# Reading a minibinder's interface with ApaG, replacement by replacement

Let's begin on the surface of the protein ApaG, our target. The patch our binder covers is part sheet and part loop: the strands offer hydrophobic side chains, and both strands and loops expose backbone groups that can form hydrogen bonds.

Here is the target: MAQPRFDCSVRVQYLEDRSEPPDGPYAFSYTVTVRNTGDIAAQLVARHWIVTDAQGQVEEVRGLAVVGHQPLLAPGESFEYTSWTMIATPFGRMRGTFFCMTEDAHAFEAPVPEFALVSPGQLH

And here is our starting minibinder, 94 residues long: SKKLVRRLVNLYKDSKTGKYVVDHSDGKNPLERVEVDLTDEDVYDKSKVEKVLRKILGVDDAEVIETVIMHVNDEDGNPYDAQFLVVDFTVDSP

The two are predicted to dock like this:
């Protein structure tokens, strides 16, 4: 019995040149690494992001593909991409899910653990 | 000999042009976007969709095995529905 699984990790960078403190917006890039840790090949199809700022404002993004790709990953393969987001506050949090499909047409979701969006200016 | 291939194909209406698009890939290359001459009614007609897919994929036997509907947003945040089509066809194998 096949066990589909993608594990996701994220690193974040504040984008000073796209941010406008102190009134906002605050821009961040995020680099996602998706690794097939399962035993069946599967394709990343769509993304669902939930972005929350420090005032509790929630923004939801649902989109096809990631950066123009729907990567098909064999067991042990990885795909890495970078995208970006903006929030109104100097910090926030982001979490998500990828919609995926195995090569034999079974749908599954891969969670992206929540990660922080933090402007360095908050430390001054 | 013939080898069975299964491919995920995206079919949706481009909100800016009003035309239907097939977005497809072998999963190793970026998606290739093809505008198609289908109406709102045509995209629910299996036979018409398969005819278009056969032309795009360059095969005579493509069949839609399953369809998944996703509610998504474009780059400007406008909502639209996309069909994810599971498509089977054969190719010549070495």
């Amino acid at each position: 019995m096949a066990q589909p699984r993608f594990d996701c990790s994220v690193r974040v960078q504040y984008l000073e040149d796209r941010s406008e403190p102190p009134d906002g917006p605050y821009a961040f890039s995020y680099t996602v690494t998706v690794r097939n840790t399962g035993d069946i090949a599967a394709q990343l199809v769509a993304r669902h992001w939930i972005v929350t700022d420090a005032q509790g404002q929630v923004e939801e993004v649902r989109g096809l593909a990631v950066v123009g790709h729907q990567p098909l990953l064999a067991p042990g393969e990885s795909f890495e991409y970078t995208s970006w987001t903006m929030i109104a506050t100097p910090f926030g949090r982001m979490r998500g899910t990828f919609f995926c499909m195995t090569e034999d047409a079974h749908a599954f979701e891969a969670p992206v653990p929540e990660f922080a969006l933090v402007s360095p200016g908050q430390l001054h | 000999s013939k080898k069975l291939v299964r491919r995920l194909v995206n079919l949706y209406k481009d909100s800016k042009t009003g035309k239907y698009v097939v977005d497809h890939s072998d999963g190793k290359n970026p998606l290739e976007r093809v505008e198609v001459d289908l109406t709102d009614e045509d995209v629910y007609d299996k036979s018409k969709v398969e005819k278009v897919l056969r032309k795009i994929l360059g095969v005579d036997d493509a069949e839609v095995i399953e369809t998944v509907i996703m509610h998504v947003n474009d780059e400007d945040g406008n909502p639209y529905d996309a069909q994810f089509l599971v498509v089977d066809f054969t190719v010549d194998s070495p």

Binder strands 1, 4 and 5 meet this patch, while a binder loop lies along the target loop from Gly68 to Leu72. Every structure and effect on binding I describe is a computed prediction, not a laboratory measurement. Each variant is made from, and compared with, the best design so far, which I call the template.

## p.Gly27Asp

The p.Gly27Asp variant shows far poorer predicted binding. In the binder loop, Gly27 forms a backbone hydrogen bond with target Leu72; with aspartate, the binder cannot be placed reliably. Glycine allows backbone angles that other residues resist, and this loop may need them. We keep glycine.

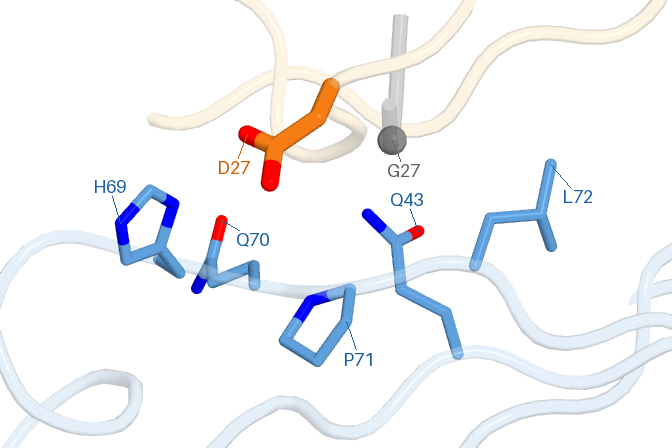
Here is p.Gly27Asp near target Gln70, Pro71 and Leu72, with the old residue gray, the new one orange and the target blue. Each close-up shows one of several predicted models, with close polar atoms joined by dashes; the text follows the consensus of the predictions, so the two can differ.

## p.Pro30Asn

When you put p.Pro30Asn into the binder, predicted affinity falls sharply. Pro30, in the same loop, rests against target His69, and the variant has no dependable bound arrangement. Proline's ring probably supplies both a contact surface and stiffness, so it stays.

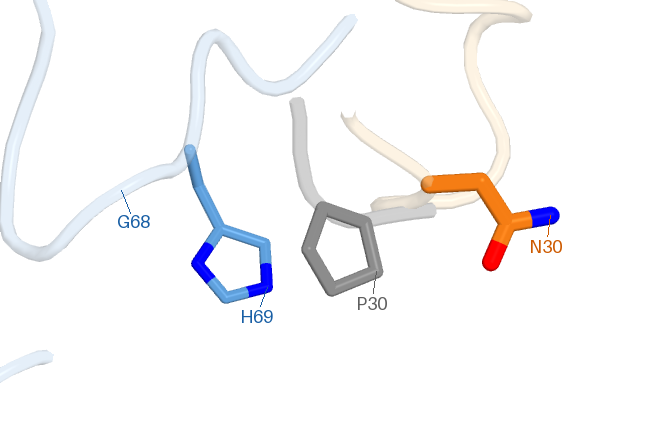
The p.Pro30Asn variant is laid onto the template's pose, beside target Gly68 and His69.

## p.Met70Leu/p.Asn73Gln

In comparison to the template, the binder carrying p.Met70Leu/p.Asn73Gln shows a gain in predicted affinity. Both positions are on strand 4. Leu70 sits against target Phe99, as methionine does. Gln73 retains the backbone pairing with target Arg62, and its longer side chain also hydrogen-bonds to that residue's backbone. That reach may help, but the replacements arrive together, so we cannot divide the credit. This becomes our template.

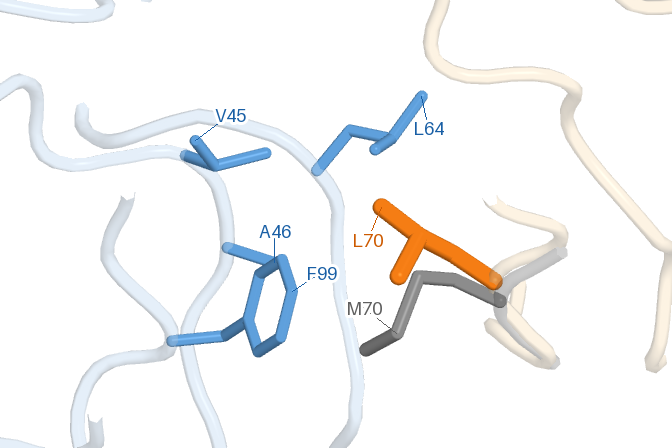
We see p.Met70Leu among target Val45, Ala46, Leu64 and Phe99.

## p.Gln73Phe

The p.Gln73Phe variant's modelled affinity is lower than the template's. Backbone pairing with target Arg62 survives, but the side-chain hydrogen bond gives way to a ring leaning on the arginine. Packing seems a poor substitute for that polar bond, and we keep glutamine.

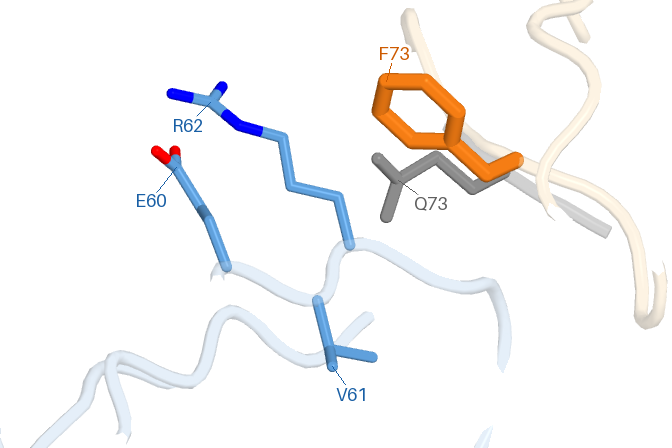
This is p.Gln73Phe beside target Glu60, Val61 and Arg62.

## p.Arg6Pro

For this binder, p.Arg6Pro is predicted to hinder binding. Arg6, on strand 1, only grazes target Glu103, Asp104 and Ala105. Proline grazes just Glu103, and binder Ala82 loses its contact with target Leu64. Lacking a backbone NH, proline may distort the strand; it also removes a positive charge near an acidic loop. Arginine stays.

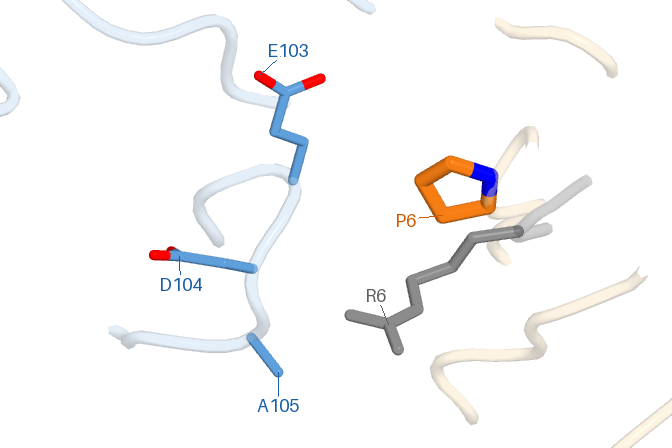
Here p.Arg6Pro appears with target Glu103, Asp104 and Ala105.

## p.Tyr80Trp

The p.Tyr80Trp variant shows much poorer computed binding. Tyr80, on strand 5, merely brushes target Leu64, yet with tryptophan no trustworthy complex emerges. The larger ring may not fit, though so faint a contact explains little. We keep tyrosine.

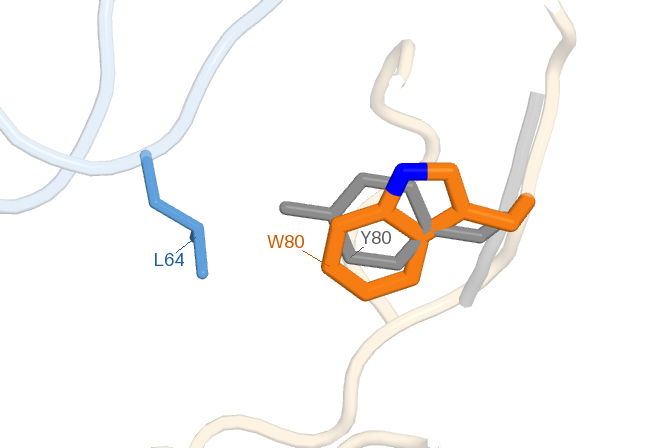
We see p.Tyr80Trp next to target Leu64.

## p.Asp26Phe/p.Leu31Tyr

When you put p.Asp26Phe/p.Leu31Tyr into the binder, expected affinity falls steeply. In the template's loop, Asp26 hardly reaches target Leu72, whereas Leu31 pairs its backbone with target Gly68 and nestles against Gly68 and Gln70. The variant's placement is uncertain. Either aromatic ring could upset the loop, and we take neither forward.

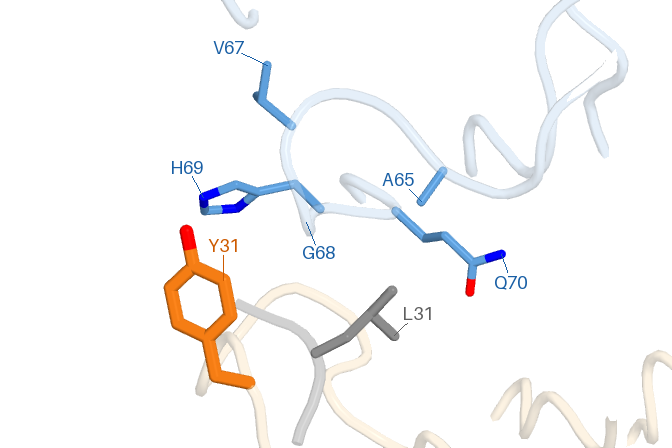
With the variant laid onto the template's pose, p.Leu31Tyr appears near target Gly68, His69 and Gln70.

## p.Arg6Met/p.Leu31Lys

Compared with the template, the binder carrying p.Arg6Met/p.Leu31Lys shows a large loss of predicted affinity. It has no reliable position on the target. Lysine brings a charge where leucine fits against target Gly68 and Gln70, while methionine removes one near target Glu103 and Asp104. Either could be costly, and the template stands.

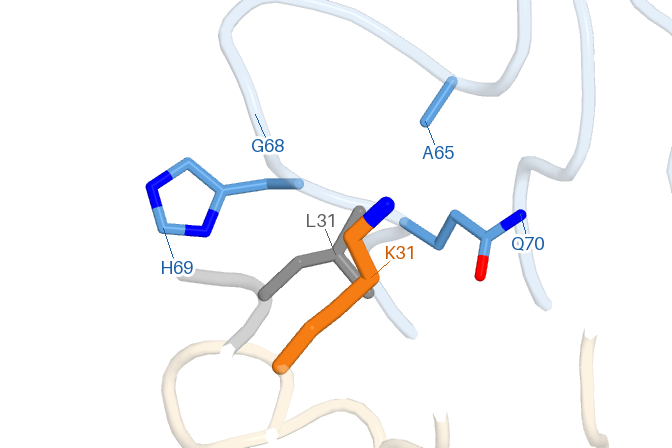
This is p.Leu31Lys with target Ala65, Gly68, His69 and Gln70.

## p.Asn10Ser

The p.Asn10Ser variant's affinity, as modelled, is lower than the template's. Asn10, on strand 1, lies against target Leu64 and hydrogen-bonds to target Gln70. Serine scarcely touches either, presumably because it is too short. We keep asparagine.

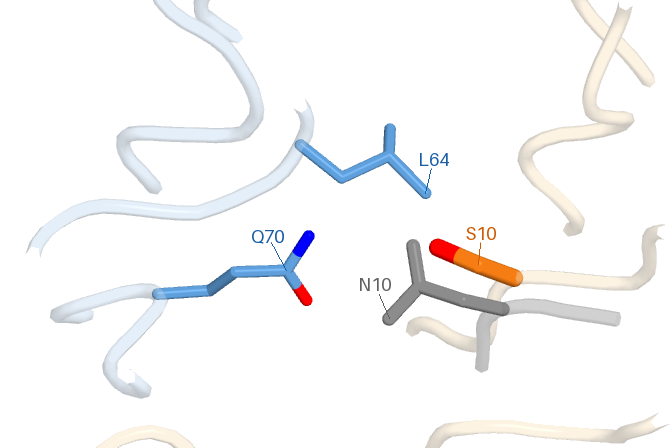
Here is p.Asn10Ser beside target Leu64 and Gln70.

## p.Asn10Gln/p.His71Gly

For this binder, p.Asn10Gln/p.His71Gly greatly hinders predicted binding. Gln10 preserves asparagine's contacts, and position 71 on strand 4 only skims target Arg62 either way. Elsewhere, binder Leu8 gains contact with target Val45, binder Phe84 trades target Met101 for Leu64, and binder Lys28 loses a salt bridge to target Glu77. A longer amide or a glycine-loosened strand might shift the interface. We keep neither.

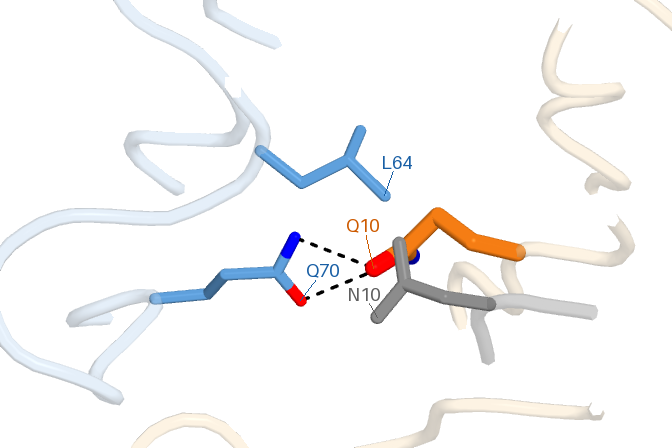
We see p.Asn10Gln with target Leu64 and Gln70.

## p.Asn10Glu

The p.Asn10Glu variant shows far poorer predicted binding. Asparagine's contacts with target Leu64 and Gln70 give way to a complex too uncertain to read. Burying a negative charge beside a leucine is probably expensive, so the neutral amide stays.

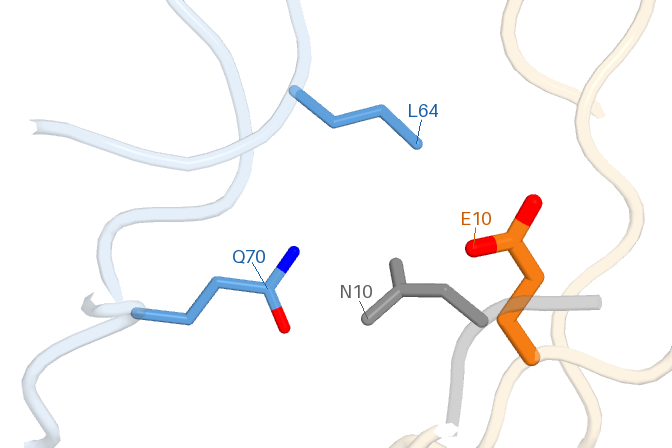
Target Leu64 and Gln70 are drawn around p.Asn10Glu.

## p.Pro30Gln

When you put p.Pro30Gln into the binder, computed affinity drops a long way. We give up the ring that meets target His69 and, as with asparagine, get no convincing placement. Both results suggest that the loop depends on proline's shape, and we retain it.

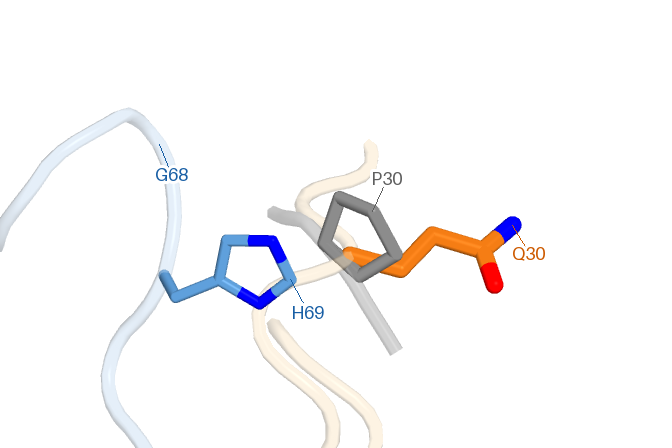
The p.Pro30Gln variant is overlaid on the template's pose, near target Gly68 and His69.

## p.Glu66Lys

In comparison to the template, the binder carrying p.Glu66Lys shows a large gain in predicted affinity. Glu66, on strand 4, hardly meets target Ala105; lysine hydrogen-bonds to its backbone. Lysine can donate to a carbonyl, which a carboxylate cannot, and its charge may also suit nearby target Glu103 and Asp104. This is our new template.

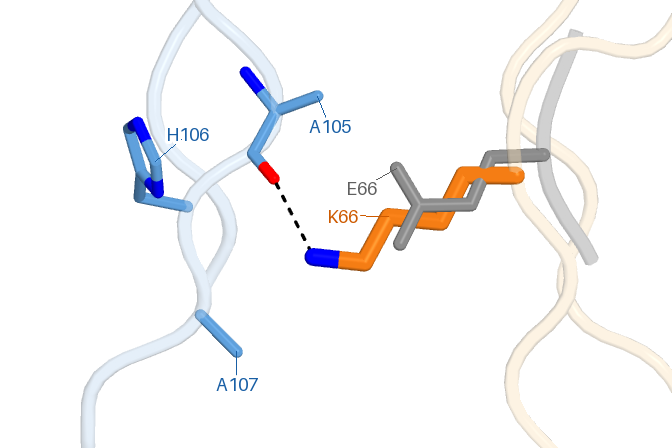
Here is p.Glu66Lys beside target Ala105, His106 and Ala107.

## p.Asn29His

Seemingly, the p.Asn29His variant's predicted affinity is about the same as the template's. Either residue at this loop position just brushes target His69. Binder Gln73 picks up a hydrogen bond to the backbone of target Glu60, without evident benefit. The template is unchanged.

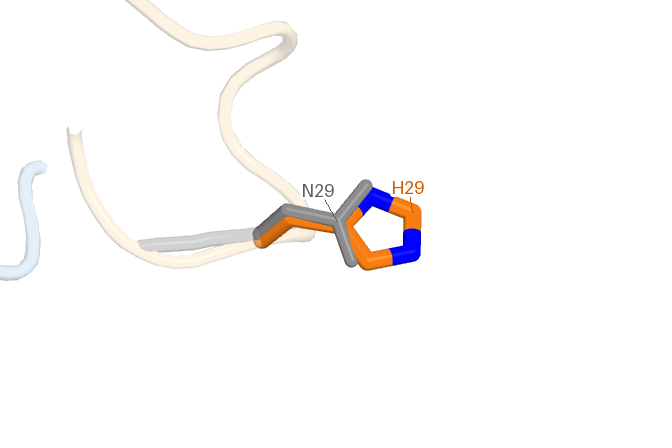
We see p.Asn29His, with no target residue close enough to draw.

## p.Asn10Ile/p.Gln73Tyr

For this binder, p.Asn10Ile/p.Gln73Tyr severely hinders modelled binding. Ile10 contacts target Leu64 and Gln70, and Tyr73 lies against target Arg62 with backbone pairing intact, but both positions lose their side-chain hydrogen bonds. Binder Leu8 and Phe84 also come away from target Met101, with Phe84 now meeting Leu64. The lost polar bonds plausibly matter, though we cannot separate the replacements. Both are set aside.

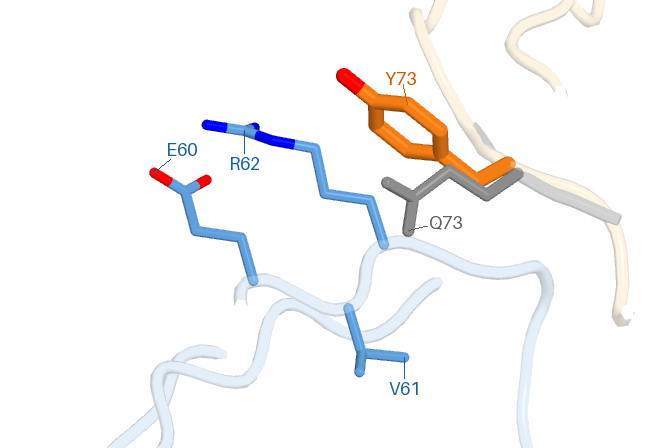
This is p.Gln73Tyr alongside target Glu60, Val61 and Arg62.

## p.Gln73Phe with Lys66 in place

On the current template, the p.Gln73Phe variant shows poorer predicted binding. Once again the ring rests on target Arg62 but cannot supply glutamine's side-chain hydrogen bond. That supports our earlier reading, and Gln73 stays.

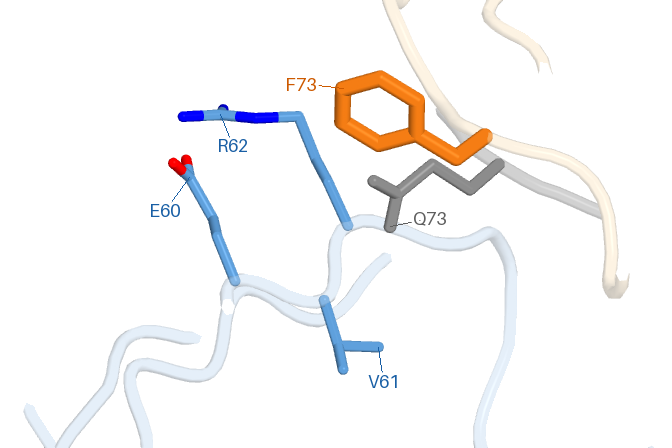
Target Glu60, Val61 and Arg62 accompany p.Gln73Phe.

## p.Phe84Leu

When you put p.Phe84Leu into the binder, predicted affinity rises. From strand 5, both side chains press against target Val45 and Met101, so the contacts alone don't explain the gain. Perhaps the smaller leucine fits more comfortably. We carry it forward.

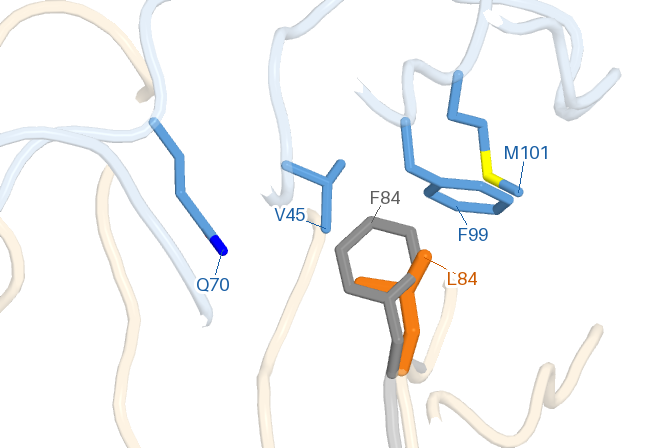
Here is p.Phe84Leu among target Val45, Gln70, Phe99 and Met101.

## p.Asn29Gly

Compared with the template, the binder carrying p.Asn29Gly shows essentially no change in expected affinity. Contact with target His69 remains marginal, suggesting, as histidine does, that this loop side chain contributes little. We keep asparagine.

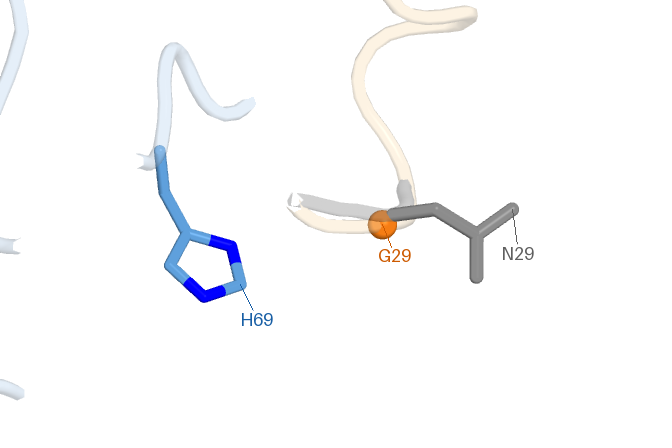
We see p.Asn29Gly near target His69.

## What ApaG wants from a binder

Our best design carries p.Glu66Lys/p.Met70Leu/p.Asn73Gln/p.Phe84Leu. It is predicted to bind far better than the start, with a confidently modelled interface.

Here is its sequence: SKKLVRRLVNLYKDSKTGKYVVDHSDGKNPLERVEVDLTDEDVYDKSKVEKVLRKILGVDDAEVIKTVILHVQDEDGNPYDAQLLVVDFTVDSP

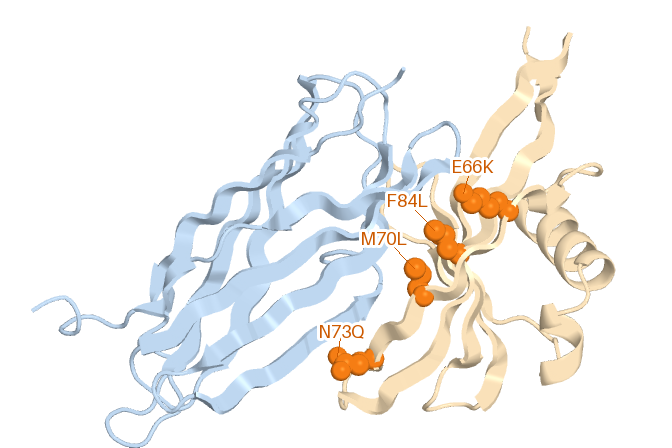
The whole complex shows the target in pale blue, the binder in pale orange and the side chains that differ from the start as orange spheres.

So what should you take away? The predictions favor moderately sized hydrophobic side chains over the target's strands: binder Leu84 on Val45 and Met101, and Leu70 on Phe99. Binder Leu8, Val72, Ala82 and Val86 extend that surface, though we have not varied them.

They also favor polar side chains with suitable reach: binder Asn10 toward target Gln70, Gln73 toward the target backbone at Glu60 and Arg62, and a positively charged Lys66 toward the backbone of target Ala105. In the binder loop, they favor keeping Gly27 and Pro30, and probably Leu31, which changes only in paired replacements. Position 29 tolerates both histidine and glycine.

Finally, the predictions argue against aromatic rings at binder position 73, a shorter or acidic residue at 10, proline at 6 and tryptophan at 80. Where a side chain already hydrogen-bonds to this target, they favor keeping that bond over trading it for packing.